Researcher: A lone tyrosine sits in a loop at this site on the target, a bacterial transglutaminase-like domain-containing protein. The binder is a 74-residue minibinder.

Target sequence: MQKAVKVGEKLGLSKEAALTLAELRTPELIQDFINTIPWNTEPDGDTARSVSEVLRLRQAHCVEGAFVGACALWMAGRQPLLMDMGASAADVDHVVALFRRGQYWGAISKSNSPFLRYRDPIYRTLRELSISFFPQYVLKRSKTLRTYSVSIDLQKYDPALWVTHQGYCLEMIETLTSARHFNLLPNDFEDDQLRPIDTIEAHSNNLTEHVEPKKIIRLDGHLSPPSPLDQAASAEK

Starting binder: MYRRYRKFLRMLIRQLARETSPRDRAEIEKVIDRLMAKVAELRAAGAPDDDSDEPNGEDSEESLTAQYQAALAQ

Predicted complex (target, then binder):
Amino acid sequence: MQKAVKVGEKLGLSKEAALTLAELRTPELIQDFINTIPWNTEPDGDTARSVSEVLRLRQAHCVEGAFVGACALWMAGRQPLLMDMGASAADVDHVVALFRRGQYWGAISKSNSPFLRYRDPIYRTLRELSISFFPQYVLKRSKTLRTYSVSIDLQKYDPALWVTHQGYCLEMIETLTSARHFNLLPNDFEDDQLRPIDTIEAHSNNLTEHVEPKKIIRLDGHLSPPSPLDQAASAEK
Amino acid sequence: MYRRYRKFLRMLIRQLARETSPRDRAEIEKVIDRLMAKVAELRAAGAPDDDSDEPNGEDSEESLTAQYQAALAQ
């Protein structure tokens, strides 16, 4: 505890932030804490705020949750590792904080989807870990996950770039983007050969922390755009 | 790599359009300029066109250039 607080302060955290994260001694506790930070629903794009800014603003997207997770892992005596997962052009990418149990990989993951969160440390390779996300990594009916990166060690970078930076952590995002990535799909497998998710699978994806009305798939499998009659019927109840 | 850089460029250009601090705008512009040069380098080296998911997608080089110019005019 006291050693973890000193690590946090050396990284540039306020005493209060360092005390908060120092209590998170296990990956499970770190994930539970990250789940308490509201999902950032900014309509105009992804955010990439630093650990300090996330804790101050109490909002996080995936990369921001990964920064918090990696920082807490480091304070708990672990390596602060990230992995970037690339999606097809129409979908957003995803970043997780990695941790190890012996030779096995686990991940701390902030997501609006309950299916794309914490991964227990049972995966022998980063490829196995990344594939565990594939079945539920969906936009509309299409499975969109395509790549995963090498592990990225945040100890190699100035903490000011991801722990205390004010604004978006663009240098760190550039680092994630430039890291080596590997393809998940076999070379001879075309995207259109992927089976679209079916109606019950699509309906399960409506279960999110924050409802995104334009992404709701009704039980009949169609996207549910708002209509004046639907809005009026709601008001009558 | 080529697709990932173009997706990042799209994010940066959207951020530039919203940013009002001259210092922060200048920092974003420097990153955009560097990434634009990197994208051109990758294209010249024969990087595959990976826009197949969006035929007239927002992150084509032509579209990104137009979006960047619009953001700079603000």
């Amino acid at each position: 505890m006291q050693k973890a607080v000193k690590v946090g302060e050396k990284l540039g955290l306020s005493k209060e932030a360092a005390l908060t994260l120092a209590e998170l001694r296990t990956p499970e506790l770190i994930q539970d804490f990250i789940n308490t930070i509201p999902w950032n629903t900014e309509p105009d794009g992804d955010t990439a705020r630093s650990v300090s800014e996330v804790l101050r603003l109490r909002q996080a997207h995936c990369v921001e949750g990964a920064f918090v997770g990696a920082c807490a892992l480091w304070m708990a005596g672990r390596q602060p590792l990230l992995m970037d997962m690339g999606a097809s052009a129409a979908d957003v990418d995803h970043v997780v904080a990695l941790f190890r149990r012996g030779q096995y990989w686990g991940a701390i993951s902030k997501s609006n989807s309950p299916f794309l969160r914490y991964r227990d440390p049972i995966y022998r390779t980063l490829r196995e870990l990344s594939i565990s996300f594939f079945p539920q990594y969906v936009l509309k009916r299409s499975k969109t996950l395509r790549t995963y990166s090498v592990s990225i060690d945040l100890q190699k970078y100035d903490p000011a770039l991801w722990v205390t930076h004010q604004g978006y952590c663009l240098e760190m995002i550039e680092t994630l983007t430039s890291a080596r990535h590997f393809n998940l799909l076999p070379n001879d497998f075309e995207d259109d050969q992927l089976r679209p998710i079916d109606t019950i699978e699509a309906h399960s994806n409506n279960l999110t922390e924050h409802v995104e009305p334009k992404k709701i798939i009704r039980l009949d499998g169609h996207l549910s755009p708002p209509s004046p009659l639907d809005q009026a019927a709601s008001a009558e109840k | 790599m080529y697709r990932r850089y173009r997706k990042f460029l799209r994010m940066l250009i959207r951020q530039l359009a919203r940013e009002t601090s001259p210092r922060d705008r200048a920092e974003i512009e420097k990153v955009i300029d560097r990434l634009m040069a990197k994208v051109a380098e990758l294209r010249a080296a024969g990087a595959p066109d990976d826009d197949s998911d969006e035929p007239n997608g927002e992150d084509s080089e032509e579209s990104l250039t137009a979006q960047y110019q619009a953001a700079l005019a603000q």

What kind of evidence is there?

Modeller: The complexes are computed models, and every binding outcome is predicted from them, not measured. Each mutant is compared with the parent, the best design so far.

Researcher: What does p.Lys7Arg + p.Ile28Val do, in binder helices 1 and 2?

Modeller: It is expected to hurt. In the parent, Lys7 hydrogen-bonds to the target backbone at Ala87, Ser88 and Asp91 and forms a salt bridge with Asp93, while Ile28 grazes target Leu170. The mutant cannot be placed reliably. Arginine keeps the charge but may fit that loop poorly, though neither substitution is isolated.

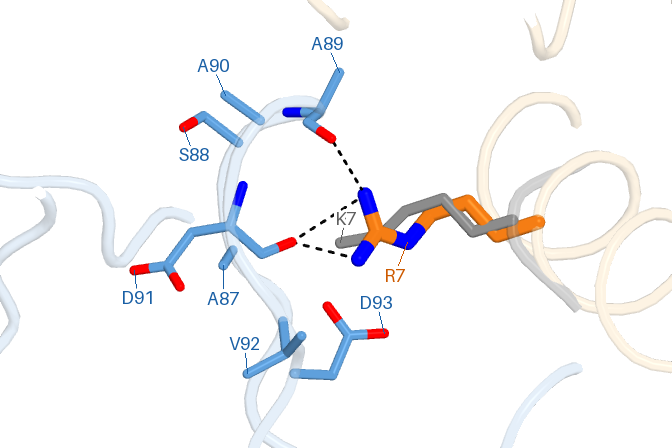
The p.Lys7Arg substitution beside target residues Ala87 to Asp93, with the old side chain gray, the new orange and the target blue. In every panel, a dashed line is a polar contact in that particular model; a bond that most other predictions lack is treated as absent in the text.

Researcher: And p.Arg4Gln + p.Leu12Val, both in helix 1?

Modeller: Predicted affinity is lower. Arg4 hydrogen-bonds to target His181 and the backbone of Thr177 and Ala179, whereas glutamine only brushes the surface. Valine still rests against target Leu170, as leucine does, so losing arginine is the likelier cause.

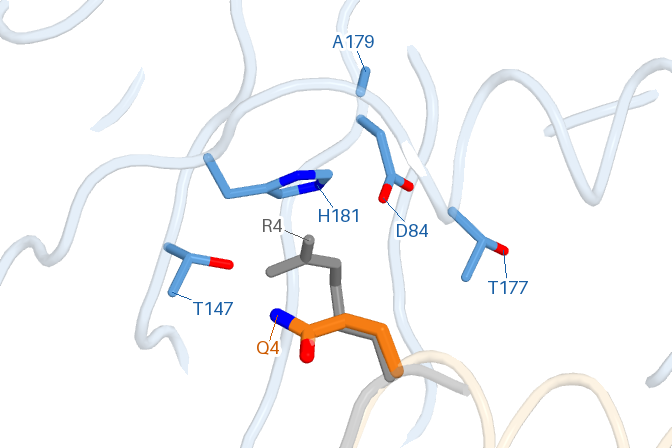
The p.Arg4Gln substitution near target Thr177, Ala179 and His181.

Researcher: How about p.Phe8Lys + p.Val31Asn, one in each helix?

Modeller: That is expected to be a much weaker binder, and its placement is uncertain. The parent's Phe8 lies against target Ile173 and Glu174, and its Val31 just reaches Glu174. Making both polar probably spoils that packing.

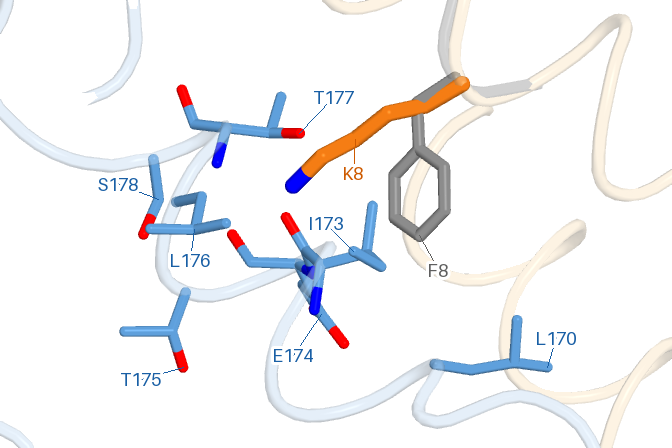
The p.Phe8Lys substitution, overlaid on the parent's pose, near target Ile173 and Glu174.

Researcher: What about p.Leu12Arg + p.Ile28Arg?

Modeller: It scores far below the parent, with no dependable binding mode. Both original side chains meet target Leu170, Ile28 only lightly. Long, charged replacements presumably suit that nonpolar surface badly.

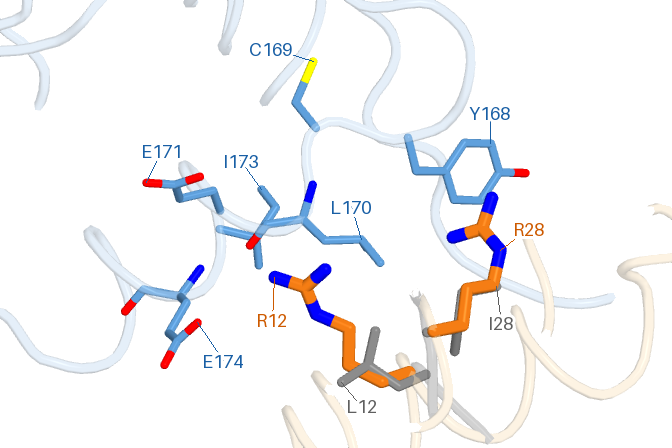
The p.Leu12Arg + p.Ile28Arg pair, overlaid on the parent's pose, around target Leu170.

Researcher: And p.Lys7Leu alone?

Modeller: It is predicted to be severely damaging, leaving no trustworthy pose. Leucine can supply neither lysine's hydrogen bonds to the target loop nor the charge that pairs with target Asp93, which suggests that Lys7 is an anchor.

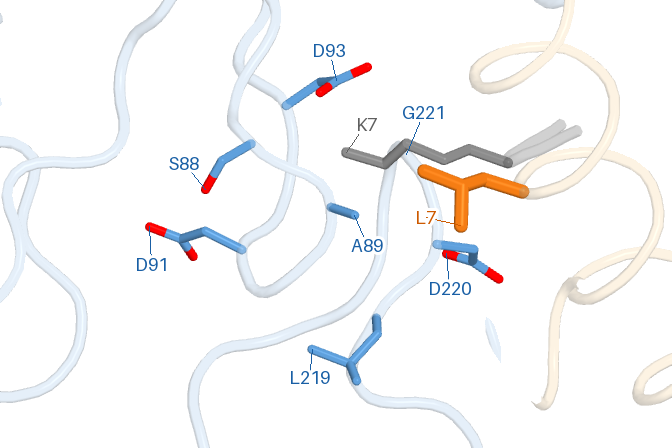
The p.Lys7Leu substitution with target Ser88, Asp91 and Asp93.

Researcher: What happens with p.Met1Leu, at the binder's N-terminus?

Modeller: It is expected to help, and this mutant becomes the parent. Methionine skims target Ser178, and leucine also skims Thr177. Elsewhere, binder Arg10 and Gln15 gain hydrogen bonds to the target backbone at Ala89 and Asp46, while binder Arg3 leaves Ala89. The faint local contacts don't explain the gain.

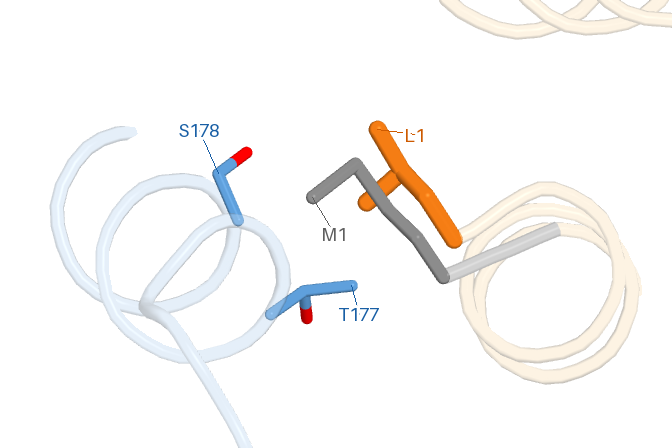
The p.Met1Leu substitution beside target Thr177 and Ser178.

Researcher: And p.Asp24Ile, in helix 2?

Modeller: Predicted affinity is higher, so it is carried forward. Aspartate hardly reaches target Gly167, but isoleucine settles against the loop tyrosine, target Tyr168, which binder Gln15 stops packing against. A branched hydrocarbon plausibly makes a better partner for that ring.

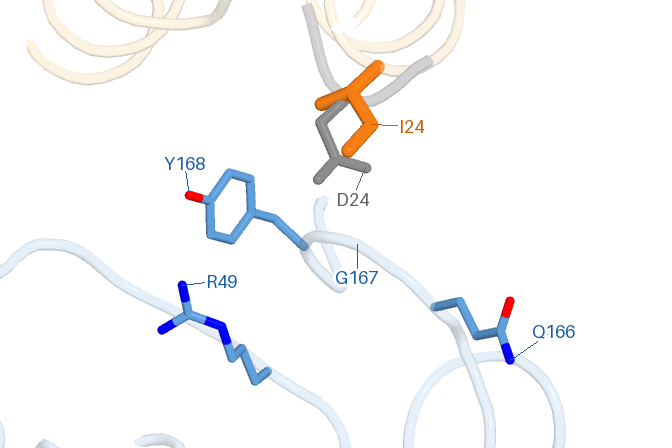
The p.Asp24Ile substitution near target Gly167 and Tyr168.

Researcher: What does p.Arg18Trp do, in helix 1?

Modeller: It is predicted to be tolerated, about level with the parent, and is not kept. Arginine contacts target Pro43 and forms a salt bridge with Asp44. Tryptophan leans on Asp44 instead, and binder Glu19 gains a hydrogen bond to target Tyr168, perhaps balancing the loss.

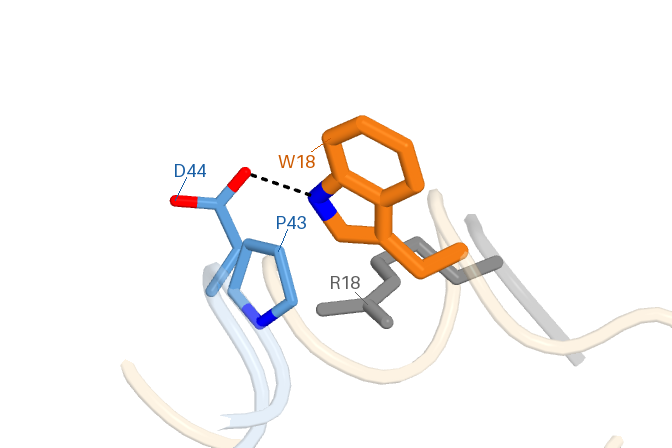
The p.Arg18Trp substitution beside target Pro43 and Asp44.

Researcher: How does p.Arg3Tyr + p.Arg4Gln fare, early in helix 1?

Modeller: It scores below the parent. Neither side chain at position 3 holds a lasting target contact. Gln4 again lacks arginine's hydrogen bonds to the target backbone, and binder Arg18 loses its salt bridge. Both mutants carrying p.Arg4Gln fall behind, implicating it without isolating it.

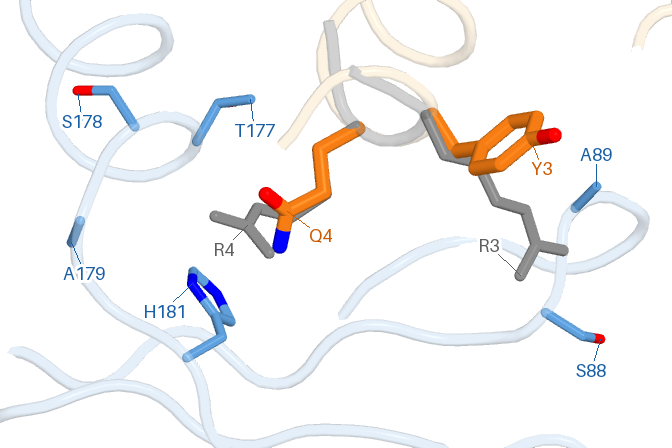
The p.Arg3Tyr + p.Arg4Gln pair with target Ala89, Thr177 and His181.

Researcher: And p.Arg34Thr, in helix 2?

Modeller: That is expected to be a weaker binder. The salt bridge to target Glu174 disappears, as does binder Leu35's packing there. Threonine is uncharged and probably too short to reach.

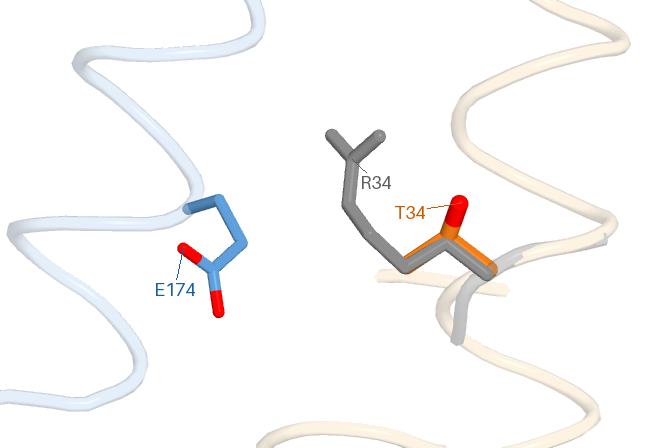
The p.Arg34Thr substitution with target Glu174.

Researcher: What about p.Arg4Leu by itself?

Modeller: Predicted affinity is far lower, and the binder's position is unresolved. Leucine cannot replace arginine's hydrogen bonds to target Thr177 and Ala179. Nonpolar bulk alone apparently isn't enough here.

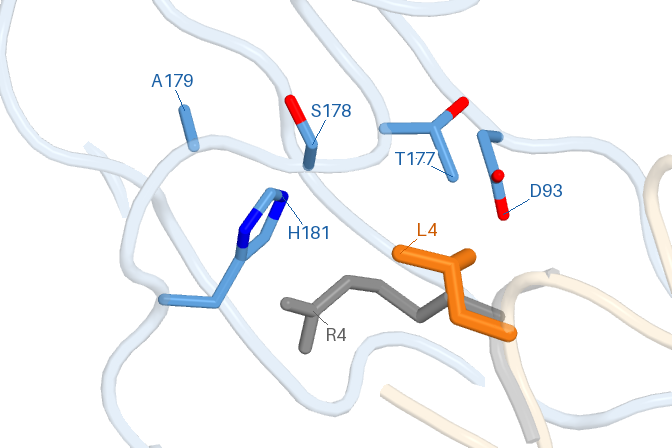
The p.Arg4Leu substitution, overlaid on the parent's pose, near target Thr177, Ala179 and His181.

Researcher: And p.Phe8Gln?

Modeller: It is predicted to be damaging. Phenylalanine covers target Ile173, Glu174 and Thr177, while glutamine keeps only Thr177. Its new hydrogen bond there seemingly fails to repay the loss of the ring's broad packing.

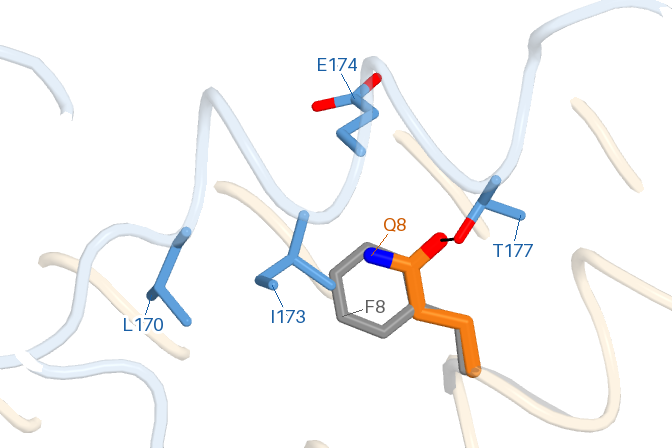
The p.Phe8Gln substitution near target Ile173, Glu174 and Thr177.

Researcher: What does p.Arg4Glu + p.Phe8Leu do?

Modeller: It is expected to hurt greatly, and no convincing pose emerges. Glutamate reverses the charge and cannot donate arginine's hydrogen bonds to backbone carbonyls, while leucine offers less surface than phenylalanine. Their shares can't be separated.

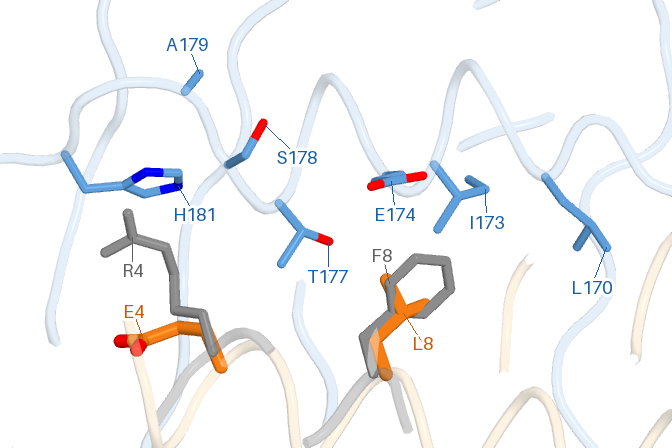
The p.Arg4Glu + p.Phe8Leu pair with target Ile173, Thr177 and His181.

Researcher: How about p.Leu12Val + p.Gln15Leu, both in helix 1?

Modeller: The pair is predicted to be advantageous and joins the parent. Val12 retains contact with target Leu170. Position 15 trades a hydrogen bond to target Asp46's backbone for packing against Thr47 and Tyr168. Binder Tyr5 gains a hydrogen bond to target Glu174 and binder Phe8 reaches Leu170, although the binder loses Arg18's salt bridge and Leu35's packing. Better nonpolar coverage may explain the gain, but neither substitution earns sole credit.

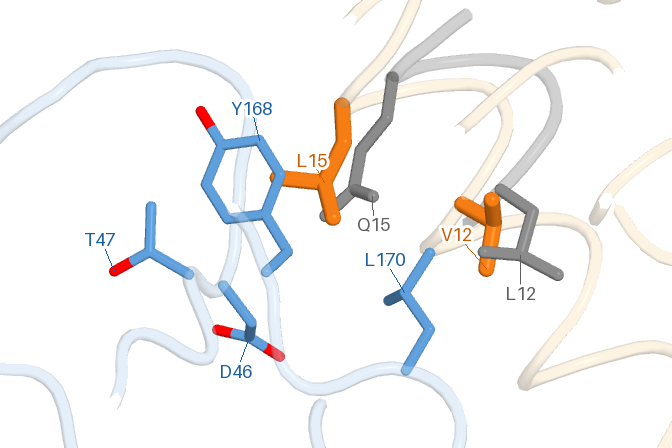
The p.Leu12Val + p.Gln15Leu pair near target Asp46, Thr47, Tyr168 and Leu170.

Researcher: And p.Glu54Asp + p.Asp59Leu, in the binder's loop?

Modeller: It is expected to be a stronger binder, and both are kept. Position 54 stays against target Ala89, and Leu59 packs there where aspartate only grazes it. Binder Asp53 gains a hydrogen bond to Ala89's backbone, and binder Arg4 one to target His181. These apparently outweigh binder Asp50 approaching the like-charged target Glu190, and Lys7 losing its packing against target Asp93, though that salt bridge survives.

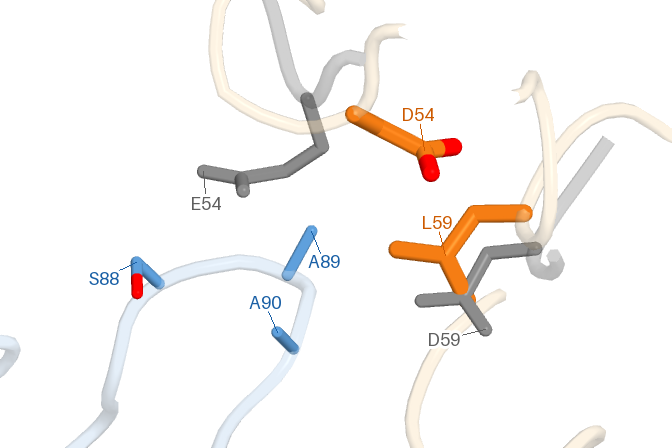
The p.Glu54Asp + p.Asp59Leu pair beside target Ser88, Ala89 and Ala90.

Researcher: Which design ranks highest overall?

Modeller: The one carrying p.Met1Leu + p.Leu12Val + p.Gln15Leu + p.Asp24Ile + p.Glu54Asp + p.Asp59Leu. It scores far above the start, with a confidently predicted interface.

Its sequence: LYRRYRKFLRMVIRLLARETSPRIRAEIEKVIDRLMAKVAELRAAGAPDDDSDDPNGELSEESLTAQYQAALAQ

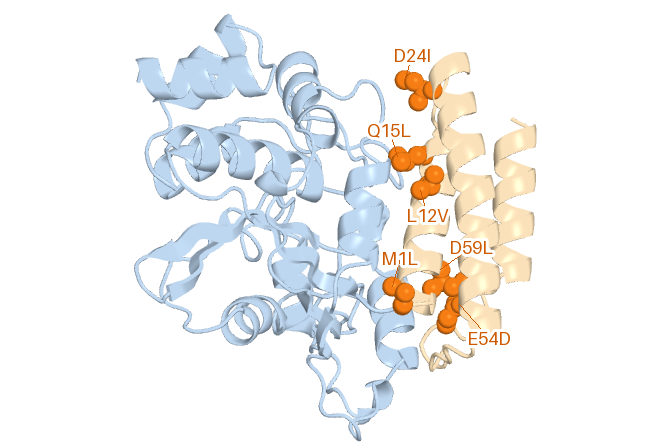
The whole final complex, with the target pale blue, the binder pale orange and side chains that differ from the start as orange spheres.

Researcher: So what does this target want from a binder?

Modeller: The predictions favor two basic anchors on helix 1. Arg4 bonds to target His181 and the backbone of Thr177 and Ala179, while Lys7 engages the target loop from Ala87 to Asp93. On helix 2, Arg34 supplies a long, positive partner for target Glu174.

They also favor nonpolar packing: an aromatic Phe8 across the target helix from Leu170 to Thr177, leucine or valine at binder position 12 against Leu170, and aliphatic side chains at binder positions 15 and 24 against target Tyr168. Leu59 adds contact with target Ala89, though its support, like Leu15's, comes from a paired substitution. Binder position 18 accepts either arginine or tryptophan.

The models argue against removing the anchors' charge or hydrogen bonds, assuming arginine can stand in for Lys7, and putting polar or charged side chains against target Leu170 and Ile173.